# Substitutions in a nanobody designed against an Lrp-like regulator

The target is a putative Lrp-like transcriptional regulator from *Snodgrassella*.

Target sequence: MIERFTVAEHYPSEQFITIYMDNSRFAEFEQLVSSFAAVQAIYKITGDGCYFIHASFAVQELEQFLQQITLYARYKVNHSLRKVL

Starting nanobody, numbered sequentially rather than by an antibody scheme: QVQLQESGGGLVQAGGSLRLSCAASGSISSINTMGWYRQAPGKQRELVAAIASTGLTFYANSVKGRFTISRDNAANTVYLQMNSLKPEDTAVYYCNVNERSSYGALVSYWGQGTQVTVSS

Computed backbone of the complex, before any changes:
Amino acid sequence: MIERFTVAEHYPSEQFITIYMDNSRFAEFEQLVSSFAAVQAIYKITGDGCYFIHASFAVQELEQFLQQITLYARYKVNHSLRKVL
Amino acid sequence: QVQLQESGGGLVQAGGSLRLSCAASGSISSINTMGWYRQAPGKQRELVAAIASTGLTFYANSVKGRFTISRDNAANTVYLQMNSLKPEDTAVYYCNVNERSSYGALVSYWGQGTQVTVSS
């Protein structure tokens, strides 16, 4: 199978977001994240970052989310290309 | 099973006000977030405002200063006071409740939607 690379509308867009907290307002941050229905899961993690978020935001929803979380944290966003399993 | 019922939508002139209500029936965890999304024709659904069971609130930038969210925890009811309405606010408004399952997954409940139409 040749995987073509891809206009976003042809493949599901999911995001994997690593969160780097800039302050100690962890409970407020978790509540903010929980306000977004497109968030499927949030994990407190070890290693790189403070949290790892799995979400399925549409483009405008992702922009809205990222604007809100900058009050608490910096972030890295990885977009899915293809769900392998 | 949680059911959500919105009310309070309608037609209003620009500059006017409306108050939306959403009552949740059924069993919800005491730790939850209630809120409002909206969807205009041809656009993606967006979060308008949310309020956690702790009272912490969040607003879309486009509605800050004009809209106020509140909740009555005893009645499991969320309200959205919408002032200084603009034609851009025209949309179907959906009540939303998010809670965590016992294993931590987000569980979302949605109302059927109520139309808000703001004429110029």

All structures and binding outcomes described here are computed, and none has been tested by experiment.

## 1. T54S

T54S, in CDR2, is predicted to be helpful. Serine lacks threonine's methyl group but keeps the hydroxyl and its hydrogen bond to Q31 on a target helix. The binder's framework residue L47 also gains contact with target S35, so the smaller side chain may let the surfaces settle closer. This mutant becomes the working design.

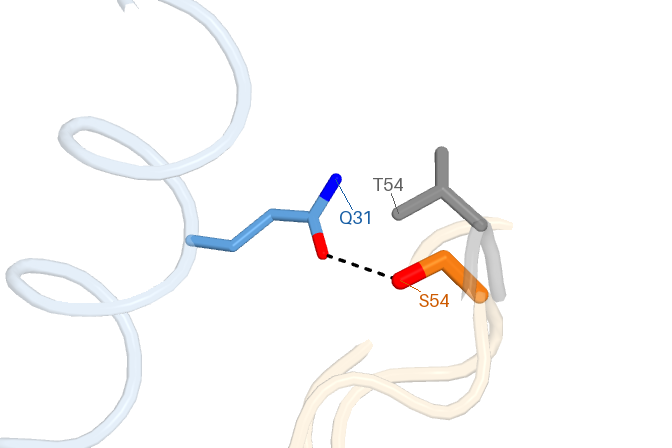
T54S beside target Q31, with the old side chain in gray, the new one in orange and the target in blue, as in all close-ups. Only one of the repeated predictions is pictured each time, with dashes for its possible hydrogen bonds; the description keeps to bonds found in a majority of the models.

## 2. S54G/L56Y/F58N

With S54G/L56Y/F58N, the modelled interaction gets much weaker. In the working design these CDR2 residues line the same target helix: S54 hydrogen-bonds to Q31, L56 rests against E28 and Q31, and F58 covers Q31 and L32. The mutant cannot be placed reliably on the target. Losing both a hydroxyl and the ring at 58 could explain this, but the substitutions cannot be judged separately.

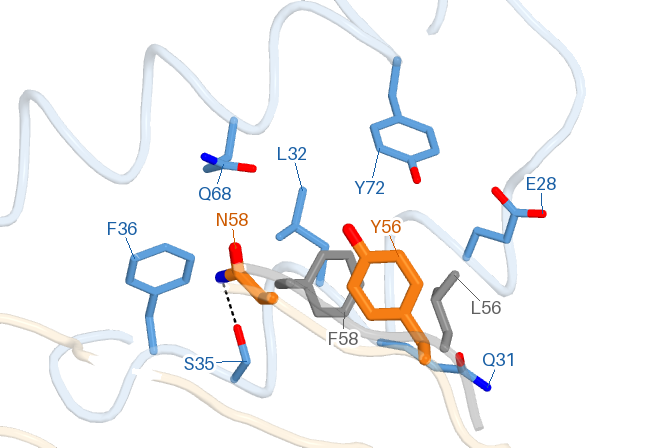
L56Y and F58N with target E28, Q31, L32 and nearby residues.

## 3. F58N/L106P

F58N/L106P is predicted to be severely damaging. Asparagine replaces the ring over target Q31 and L32 with a small polar group, while proline replaces the CDR3 leucine lying against target S34 and V39. No dependable binding mode emerges, and either loss of nonpolar contact could be responsible.

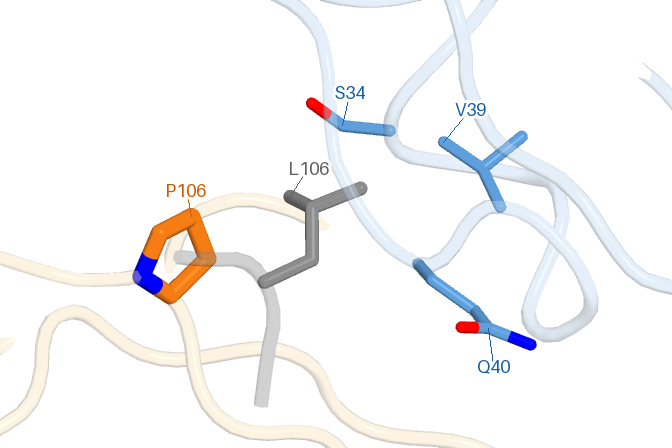
L106P near target S34, V39 and Q40, with the mutant overlaid on the earlier design's pose.

## 4. F58Y/Y59A

F58Y/Y59A comes out far behind in the prediction. It adds a hydroxyl to the ring facing target Q31 and L32 and truncates the binder's Y59, whose backbone hydrogen-bonds to target Q68. The mutant's position on the target is uncertain. Alanine could in principle keep a backbone bond, so the cause may be lost support for CDR2 or a poorly accommodated hydroxyl.

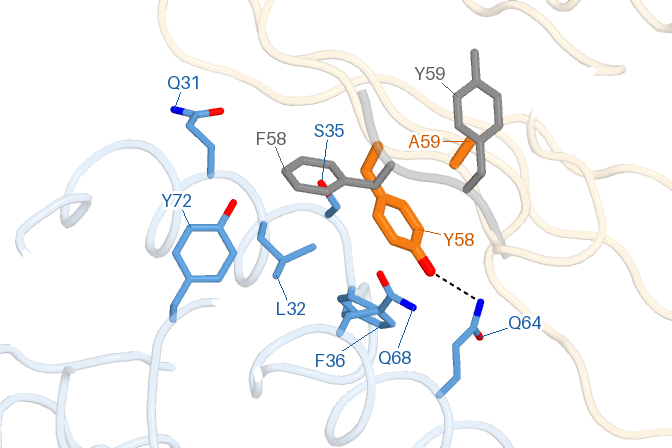
F58Y/Y59A with target Q31, L32, Q68 and their neighbours.

## 5. A50Y/N96G

A50Y/N96G is expected to reduce affinity sharply. Beforehand, A50 in CDR2 only grazes target S35, and N96 in CDR3 lightly brushes target S35 and A37. Afterwards the model finds no convincing arrangement. Tyrosine may be too large for the space, or glycine may loosen the base of CDR3.

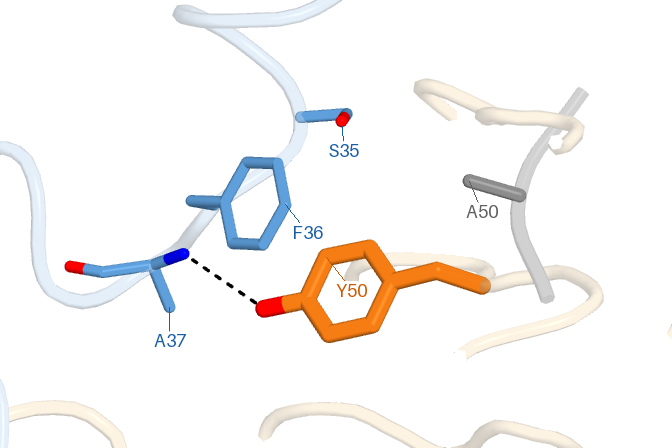
A50Y beside target S35, F36 and A37.

## 6. T33V/A52P/S102G

T33V/A52P/S102G is predicted to be advantageous. In CDR1, valine exchanges threonine's hydroxyl for a methyl group and extends the contact from target S35 to S34 as well. Proline retains alanine's contact with target Q31 and may stiffen CDR2. Position 102 in CDR3 has no consistent target contact before or after. The gain cannot be assigned to any one substitution, and all three enter the working design.

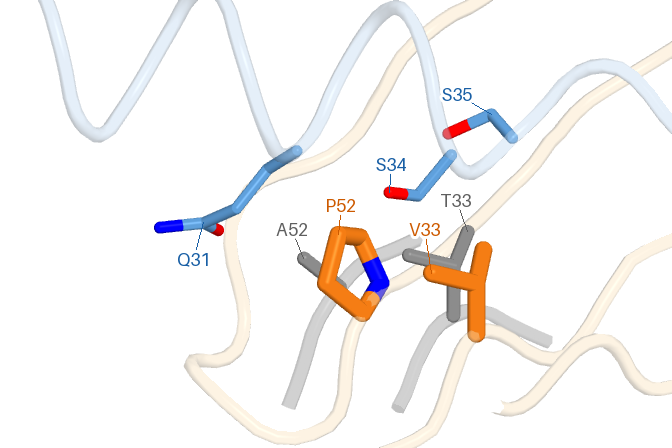
T33V and A52P against target Q31, S34 and S35.

## 7. A50V/S54P/L106P

The modelled interaction becomes far weaker with A50V/S54P/L106P. V50 meets target S35 more fully than alanine did, but P54 gives up the hydrogen bond to target Q31.

In the working design, L106 now touches target S34, V39 and Q40 and shares a backbone hydrogen bond with Q40, a strand residue. Proline, which has no backbone NH, keeps only the packing against Q40. The binder's V33, Y37 and L47 also lose contacts, and these losses apparently outweigh the gain at 50 and a renewed contact between L56 and target Q31.

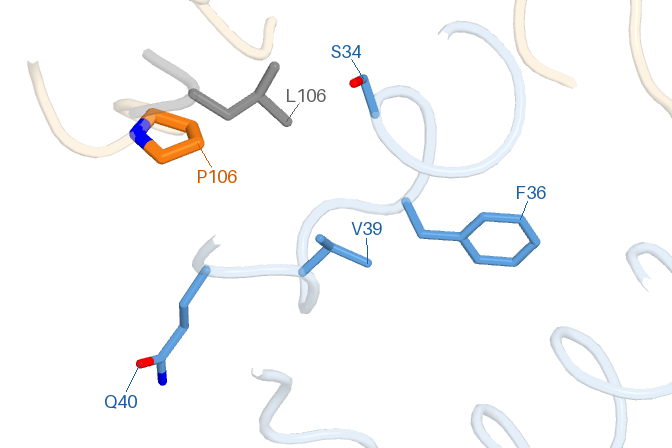
L106P with target S34, F36, V39 and Q40.

## 8. V33T/P52Y/A105Q

V33T/P52Y/A105Q is predicted to be very harmful. It restores threonine opposite target S34 and S35, puts a large ring where proline meets target Q31, and lengthens a CDR3 residue that just reaches target Q40. The complex cannot be modelled with confidence. Since earlier designs accommodate T33, crowding at 52 or 105 is the likelier explanation.

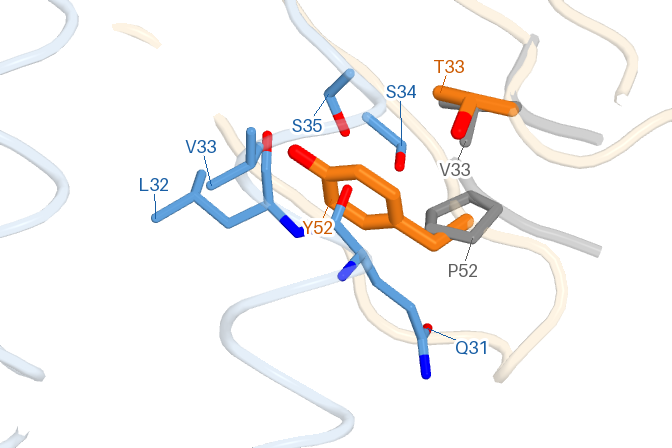
V33T and P52Y near target residues Q31 to S35, with the mutant overlaid on the earlier design's pose.

## 9. L106D

L106D alone is expected to reduce affinity greatly. Leucine lies against target S34, V39 and Q40, whereas the aspartate mutant has no well-defined placement. A carboxylate is costly to bury beside a valine, which suggests that this site needs a nonpolar side chain.

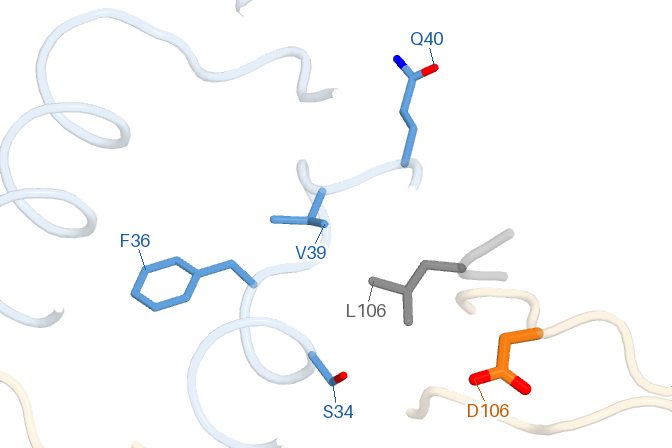
L106D near target S34, V39 and Q40, with the mutant overlaid on the earlier design's pose.

## 10. N98L

N98L, in CDR3, falls far behind the working design in the prediction. Asparagine hydrogen-bonds to the backbone of target S34 and S35, at the end of their helix. Leucine is similar in size but cannot make these bonds and instead rests on target A37. The binder's V33 and P52 lose their contacts while L56 and F58 gain others, suggesting that the asparagine holds the interface in register.

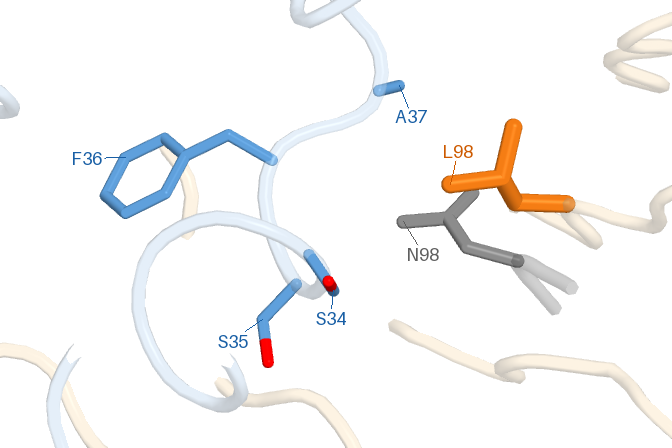
N98L beside target S34, S35, F36 and A37.

## 11. L56I/F58V

L56I/F58V is predicted to be strongly damaging. Isoleucine preserves leucine's contact with target E28, but valine reaches only target L32, where phenylalanine also covered Q31. Elsewhere, the binder loses the hydrogen bonds from S54 to target Q31 and from N98 to target S35, along with L47's contact with S35. Hydrophobicity alone therefore seems insufficient here, although the two changes in shape are not separated.

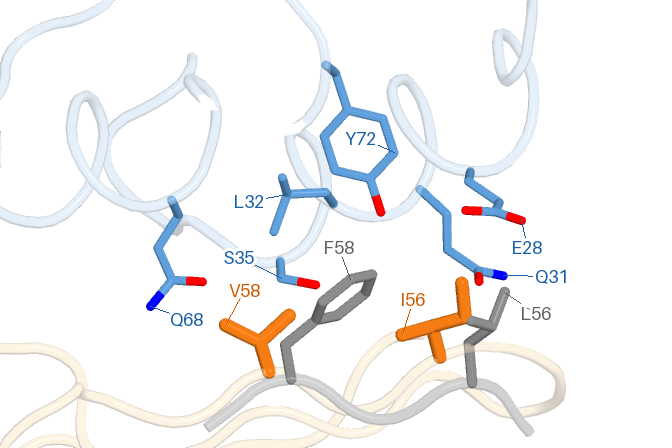
L56I/F58V with target E28, Q31, L32 and surrounding residues.

## 12. F58Y/L106I

For F58Y/L106I, the modelled interaction is much weaker. Tyrosine adds a hydroxyl to the ring over target Q31 and L32, and isoleucine moves the side-chain branch closer to the backbone beside target V39 and Q40. Despite these modest changes, no trustworthy pose results. F58Y also appears in mutant 4, which casts suspicion on the hydroxyl without isolating it.

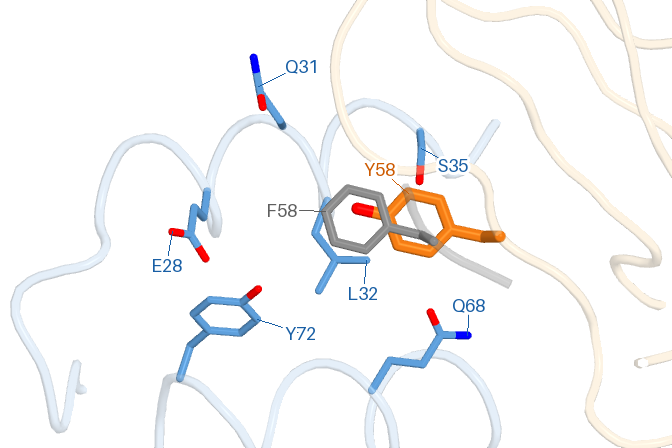
F58Y near target Q31, L32, Q68 and Y72.

## 13. V33A/P52V/Y103F

V33A/P52V/Y103F is expected to reduce affinity substantially. Alanine keeps target S35 but no longer reaches S34, V52 still meets target Q31, and F103 in CDR3 loses tyrosine's faint contact with target Y43. The binder's N32 gains a hydrogen bond to target S34. However, L47 loses target S35, F58 loses target Q31, and L106 loses its backbone bond to target Q40, so the cost appears to be spread across the interface.

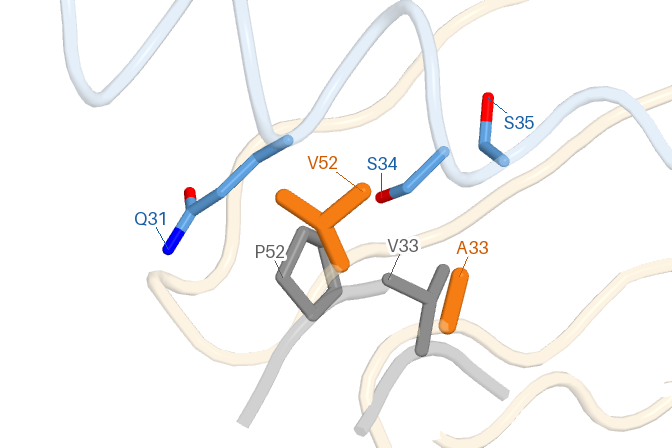
V33A and P52V against target Q31, S34 and S35.

## 14. L56W/G104L

L56W/G104L comes out well behind in the prediction, by a large margin. L56 ordinarily touches target E28, and G104 in CDR3 skims target Q40, A41 and I42. With both enlarged, the nanobody has no clear position on the target. Either side chain may cause crowding, and replacing glycine may also restrict the loop's shape.

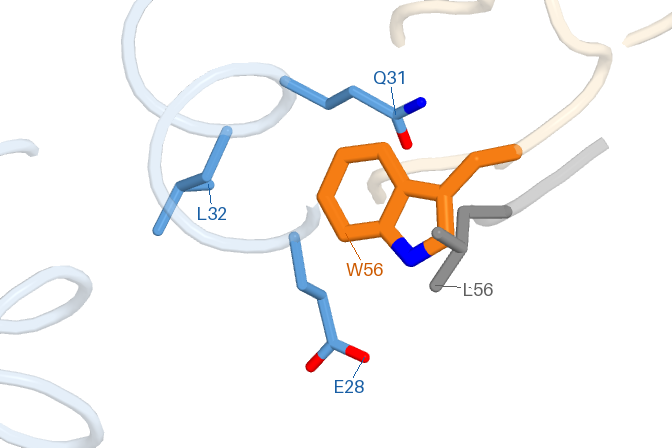
L56W with target E28, Q31 and L32.

## 15. L106S

L106S is predicted to be highly damaging. Serine hydrogen-bonds to the backbone of target V39 but gives up leucine's packing and its backbone bond to target Q40. The binder's F58 gains target F36 and Q68, while V33, P52 and S54 lose contacts. Even a neutral polar residue that finds a partner seems unable to replace nonpolar bulk here.

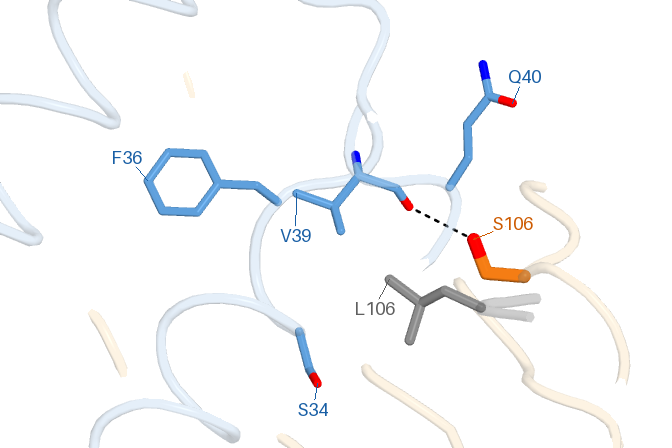
L106S with target S34, F36, V39 and Q40.

## 16. I31N/L106F

I31N/L106F is expected to enhance affinity. Position 31 in CDR1 makes no lasting target contact as either residue. Phenylalanine retains leucine's packing against target S34, V39 and Q40 and also reaches I42, although the backbone bond to Q40 is no longer seen. The wider nonpolar contact plausibly explains the gain, but a contribution from I31N cannot be excluded. Both substitutions are retained.

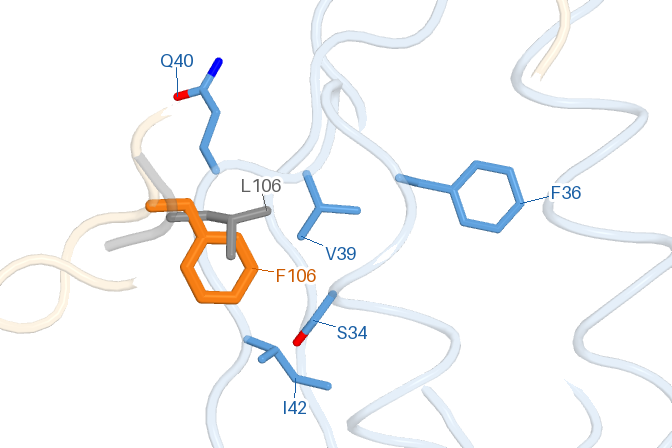
L106F against target S34, F36, V39, Q40 and I42.

## The final design and what the target favors

Mutant 16 is the best design overall, carrying I31N/T33V/A52P/T54S/S102G/L106F. It comes out far ahead of the starting nanobody in the prediction, although its modelled interface is only moderately confident.

Final sequence: QVQLQESGGGLVQAGGSLRLSCAASGSISSNNVMGWYRQAPGKQRELVAAIPSSGLTFYANSVKGRFTISRDNAANTVYLQMNSLKPEDTAVYYCNVNERSGYGAFVSYWGQGTQVTVSS

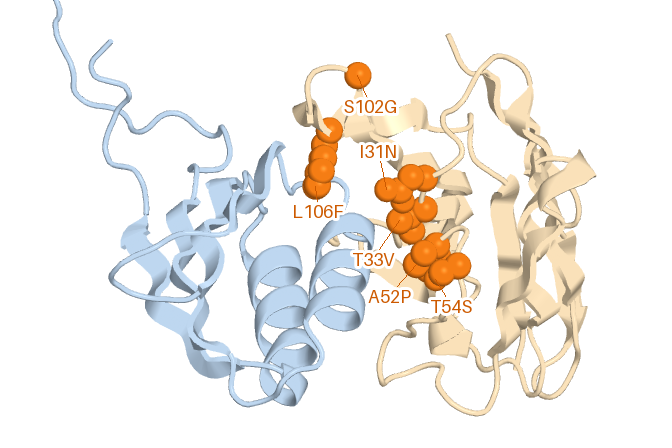
The final complex, with the target in pale blue, the binder in pale orange and the side chains that differ from the start as orange spheres.

The clearest predicted preferences lie in CDR3. Binder position 106 favors a large nonpolar side chain, leucine or apparently better phenylalanine, over the target surface formed by S34, V39, Q40 and I42. Position 98 favors asparagine, which can hydrogen-bond to the backbone of target S34 and S35.

Along the target helix, the predictions favor serine at binder position 54 to bond with Q31, and compact nonpolar residues at 33, 50 and 52. They also support keeping L56 against target E28 and F58 over target Q31 and L32, though these positions are only changed in combination. The binder's framework supplies further contacts that no mutant tests directly: Y37 with target A37 and E61, Q44 with target A58 to Q60, L47 with target S35, F36 and Q64, and W110 with target A37.

The predictions argue most firmly against aspartate or serine at binder position 106 and leucine at 98. On the weaker evidence of combined substitutions, they also disfavor replacing F58 or Y59, placing proline at 54 or 106, and adding bulky side chains at 50, 52, 56 or 104.